Side-chain replacements in a minibinder against a DUF3224 domain-containing protein

Target sequence: MDTTETITARFEVTGWDPEPLAGLDGDWVGAIVMRKRYTEGLVGESVAHFVSSGTEEGGRGYLAAERVTGALPDGRNGSFTVHHGALQHPDDPSAFGYIVPGTGTGDFAAFRGEARILHDERGPFFVLSLAG

Starting binder: SFLFNHLLKEFEEIFELAVEKSGGKLTDKEIEELVFIAFLEEAPAAFASPNKESGFSNISNEEKDEIFNELKEELKKKYLKKN

All structures and binding outcomes here come from computation, not from experiment.

Trial 1. What do E10Q in binder helix 1 and E42N in helix 2 do? Prediction: binding is essentially unchanged. Two negative charges go, but the binder has no reliable modelled placement before or after, so neither replacement is kept.

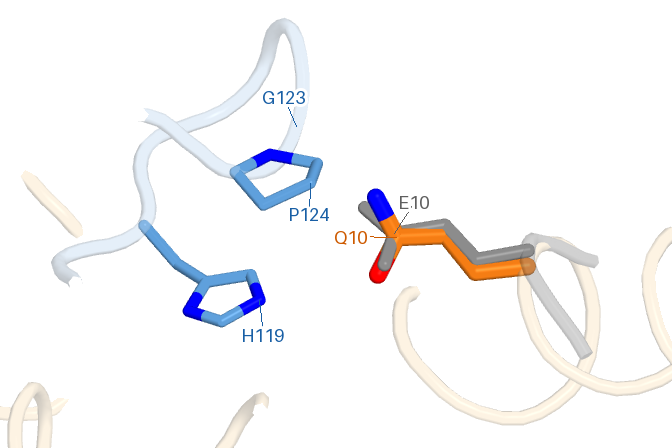
E10Q near target H119, G123 and P124, with the old side chain gray, the new one orange and target residues blue. The close-ups each come from a single predicted structure, whose polar contacts are dashed; the text goes by what most predictions agree on, which may be fewer bonds.

Trial 2. How do E33A and L34I in helix 2 fare? Prediction: they make no appreciable difference. The binder's position remains uncertain, and the starting sequence stays the working design.

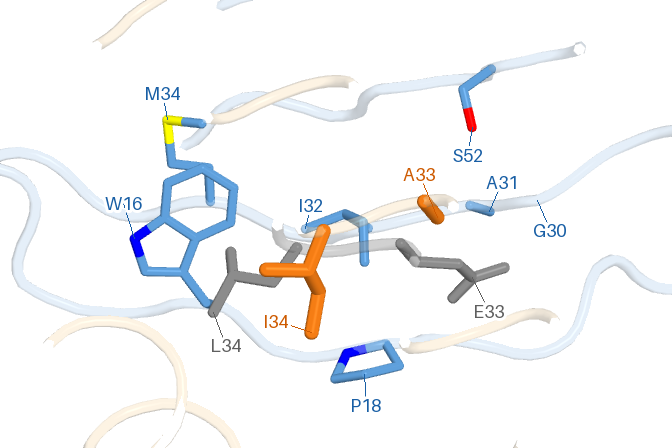
E33A and L34I with target W16, G30, A31 and I32.

Trial 3. What follows from the loop replacements S49K and G55I? Prediction: the pair stabilizes the complex and is kept. The binder now has a defined placement. Its I55 rests against target H119, D120 and E121, forming a backbone-to-backbone hydrogen bond with H119, while K49 makes no lasting contact. Isoleucine may supply a foothold, though neither replacement is tested alone.

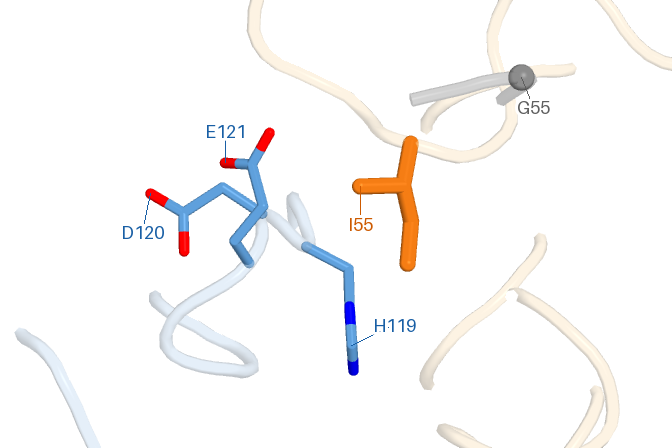
G55I with target H119, D120 and E121, the old binder overlaid on the new pose.

Trial 4. What happens with L17P in helix 1? Prediction: it destabilizes the complex and is dropped. Binder L17 lay against target T14; with proline, the whole placement becomes uncertain. Proline cannot donate a backbone hydrogen bond and probably disrupts the helix.

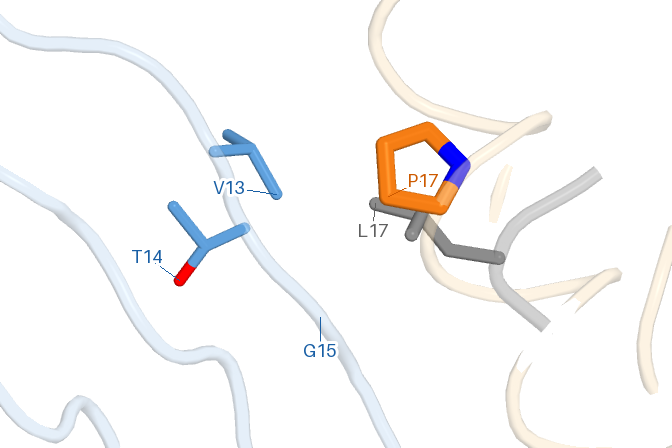
L17P with target V13, T14 and G15.

Trial 5. What about L17I with F68Y in helix 3? Prediction: binding holds level, so the working design stands. Isoleucine preserves the contact with target T14, while tyrosine only grazes target R60, against which phenylalanine had packed.

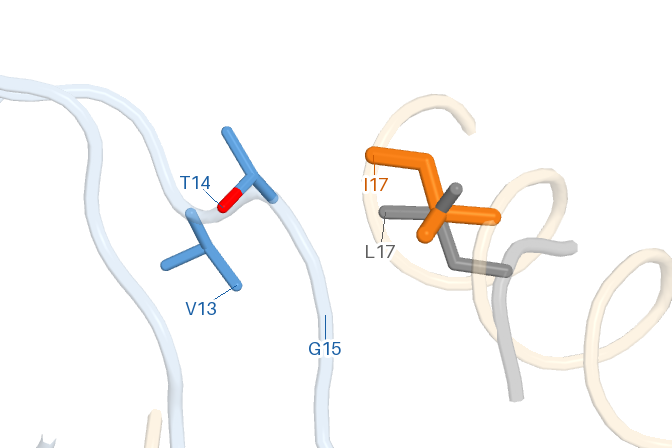
L17I with target V13, T14 and G15.

Trial 6. How do E42Q and A45P in helix 2 affect binding? Prediction: they strengthen it, and both carry forward. Binder Q42 retains glutamate's contact with target H119, adds a backbone hydrogen bond to it and reaches P124. Binder A45 only brushed target I117 and L118, whereas proline sits against P93 and S94. Binder H6 also gains a hydrogen bond to target H119, and binder E32 a salt bridge with target R60. Either replacement could be responsible.

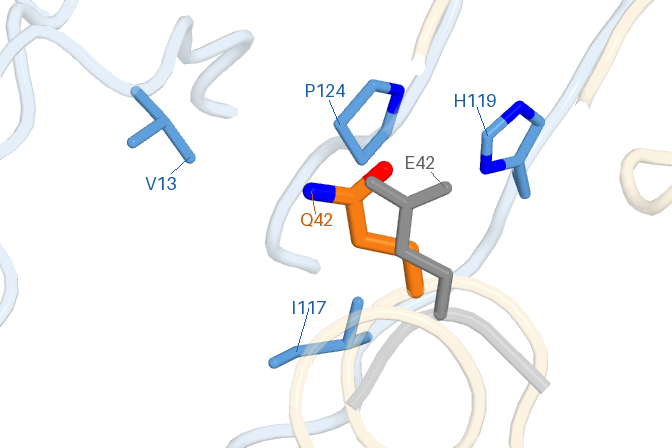
E42Q with target V13, I117, H119 and P124.

Trial 7. What does L17I do alongside F36L in helix 2? Prediction: the complex is stabilized, and both join the working design. Binder I17 extends its contact from target T14 to V13 and G15. The smaller L36 keeps target S52 and R60 but leaves G61, and binder D65 takes over the R60 salt bridge from E32. Leucine may let the helix settle closer, but the earlier L17I trial had a different partner and background, so credit remains shared.

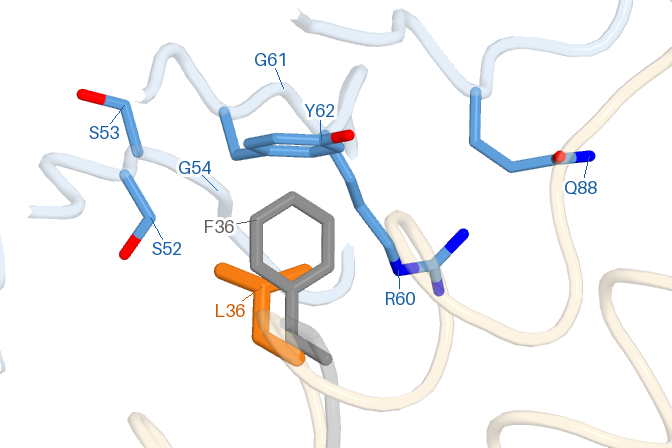
F36L with target S52, R60, G61 and Y62.

Trial 8. What comes of E53L in the loop and K64Q in helix 3? Prediction: binding is about the same, and neither is retained. Leucine firms up a faint contact with target L118, while glutamine loosens lysine's contact with target Q88. The effects may cancel, or both may be small.

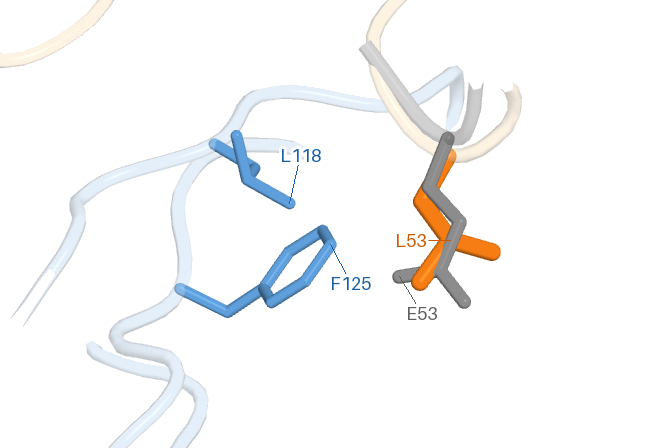
E53L with target L118 and F125.

Trial 9. How does helix 2 respond to Q42Y and P45H? Prediction: binding weakens, and the pair is discarded. Tyrosine touches target H119 and P124 but lacks glutamine's backbone hydrogen bond and its contact with target F11. Histidine lies against target A95 and I117 instead of A86, and binder E41 loses target H84. Two bulkier rings may crowd this stretch.

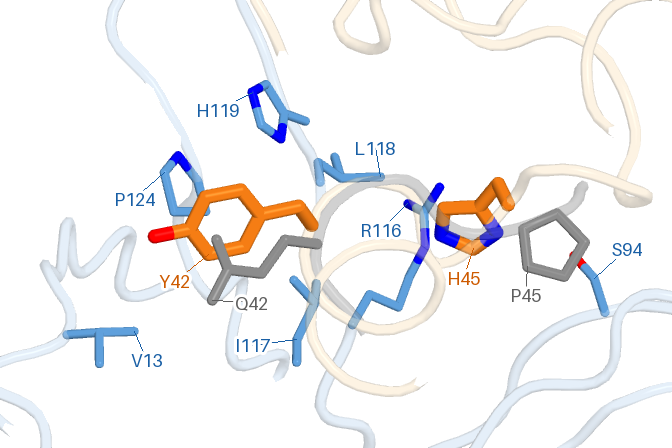
Q42Y and P45H with target I117, H119 and P124.

Trial 10. What is the effect of F47Y in helix 2 and N51H in the following loop? Prediction: there is no clear change, and the working design stays. Tyrosine keeps target A95 and R116, adds F96 and hydrogen-bonds to the I117 backbone. Histidine touches target L118 as asparagine did. An extra hydrogen bond does not guarantee a gain.

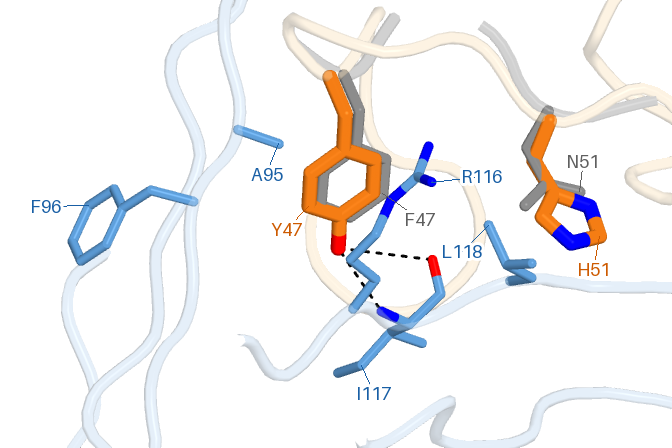
F47Y and N51H with target A95, F96, R116, I117 and L118.

Trial 11. What does L34A alone do in helix 2? Prediction: it strengthens binding and is adopted. Alanine still touches target W16, and binder I14 and I37 now reach that tryptophan too, although E30 leaves it. Binder E41 also gains target M34. The short side chain probably lets neighboring residues close around the large indole ring.

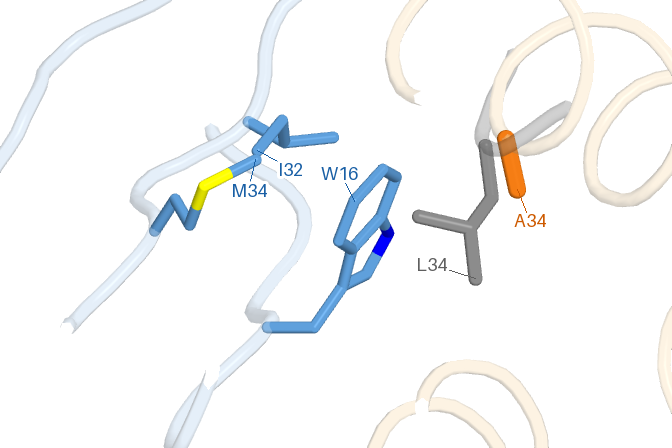
L34A with target W16, I32 and M34.

Trial 12. How do E33Q and L40A in helix 2 turn out? Prediction: they destabilize the complex and are set aside. Glutamine stays against target G30 but loses glutamate's hydrogen bond to the A31 backbone. Leucine covered target R60, G61 and Y62, whereas alanine reaches only Y62. Either loss could matter.

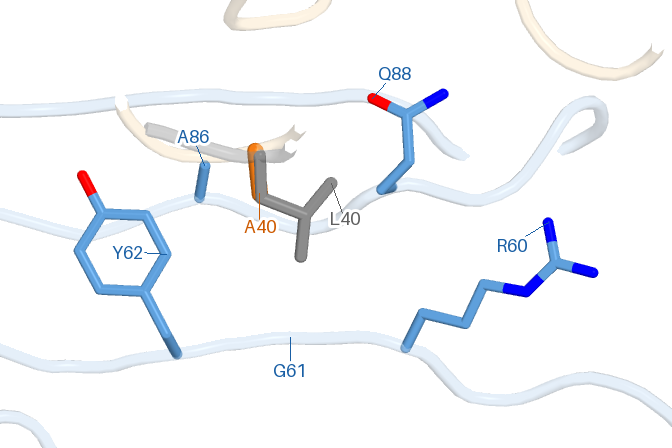
L40A with target R60, G61 and Y62.

Trial 13. What happens with H6I in helix 1? Prediction: stability barely moves, and histidine stays. Isoleucine still contacts target E121, but the hydrogen bonds from binder H6 and Q42 to target H119 disappear. New packing by binder F2 on target E121 and binder L7 on H119 may compensate.

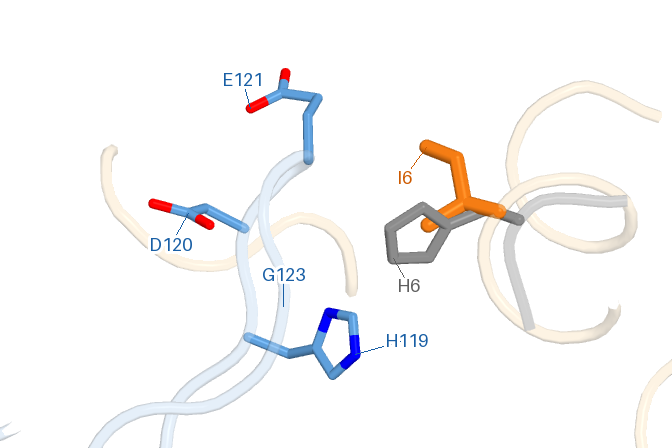
H6I with target H119, D120 and E121.

Trial 14. What do E33L in helix 2 and K49N in the loop achieve? Prediction: binding is neither strengthened nor weakened, so both are dropped. Leucine keeps target G30 without the hydrogen bond to A31, suggesting that bond is dispensable. Binder position 49 merely shifts from skimming target R116 to skimming L118.

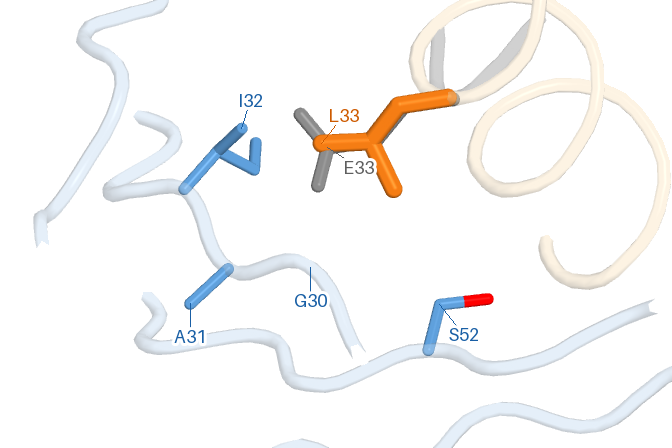
E33L with target G30, A31 and I32.

Trial 15. How does P44I in helix 2 fare? Prediction: this replacement stabilizes the complex and is kept. Proline hardly reached target A86, A95 and I117; isoleucine fits against A86 and Q88. Binder P45 moves from target P93 and S94 to A95 and I117, and binder A48 picks up S94. The larger nonpolar side chain probably fills spare room, and may also make the helix more regular.

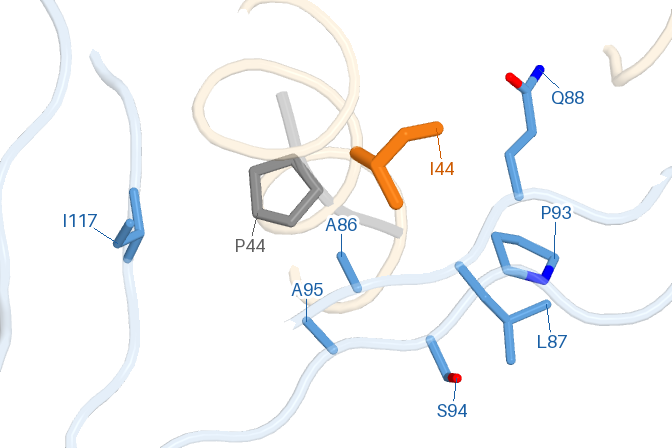
P44I with target A86, Q88, A95 and I117.

Trial 16. What about E33Q with N69Q in helix 3? Prediction: binding is much as before, and the working design is unaltered. Binder Q33 trades target G30 and the A31 hydrogen bond for I32, while position 69 still only grazes target R60. Tolerance of E33Q here points to L40A as the likelier culprit in trial 12.

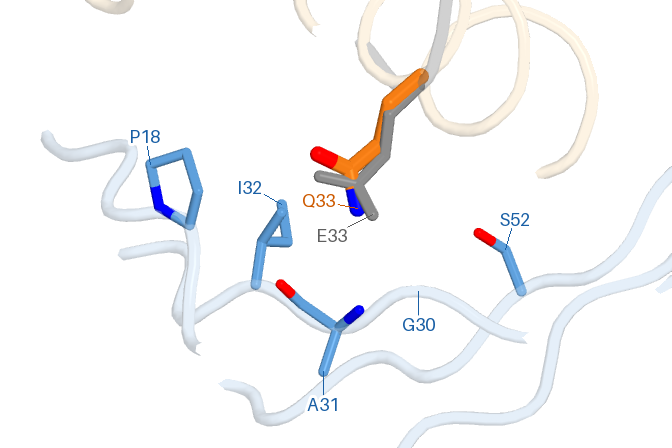
E33Q with target G30, A31 and I32.

Trial 17. What results from A34E in helix 2 and K64L in helix 3? Prediction: the pair weakens binding and is not kept. Glutamate still contacts target W16, and leucine, like lysine, scarcely meets target Q88. The contacts reveal little, though a longer, charged side chain may disturb the packing around W16.

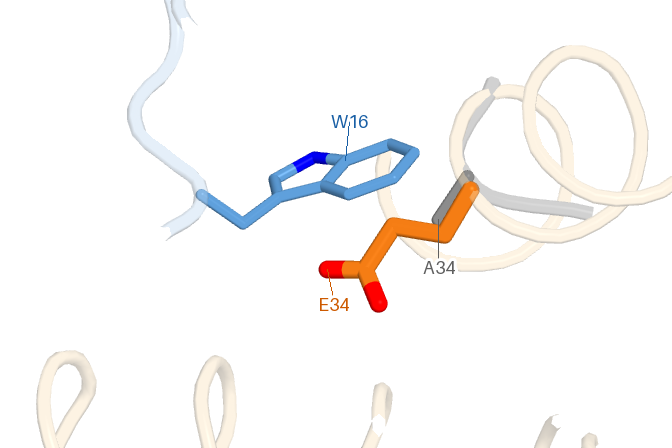
A34E with target W16.

The best design is the one from trial 15, carrying L17I, L34A, F36L, E42Q, P44I, A45P, S49K and G55I. It is predicted to bind far more strongly than the start, with a confidently modelled interface.

Final binder: SFLFNHLLKEFEEIFEIAVEKSGGKLTDKEIEEAVLIAFLEQAIPAFAKPNKESIFSNISNEEKDEIFNELKEELKKKYLKKN

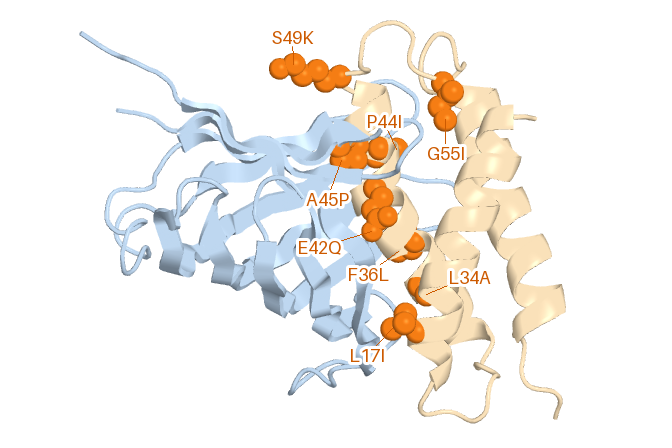
The final complex, with the target pale blue, the binder pale orange and side chains that differ from the start as orange spheres.

The predictions favor a binder that lays nonpolar side chains across the target's strands, chiefly from helix 2. Target W16 suits a small residue at binder position 34, flanked by I14, A18 and I37, while an aliphatic residue at 17 covers target V13 to G15. Binder L36 and L40 meet target R60, with L40 extending to Y62. Isoleucine at 44 suits target A86 and Q88, and the compact P45 fits A95 and I117.

Around this packing, binder H6, E10 and Q42 hydrogen-bond with target H119. Binder K21, K29, E41 and D65 form salt bridges with target D17, D27, K36 and R60, respectively, though none of these bridges is tested alone. Binder positions 6 and 33 appear tolerant.

The predictions argue against proline at binder position 17 and prefer isoleucine to it at 44. Less certainly, because the replacements came in pairs, they disfavor shrinking L40, placing glutamate at 34, and putting aromatic rings at both 42 and 45.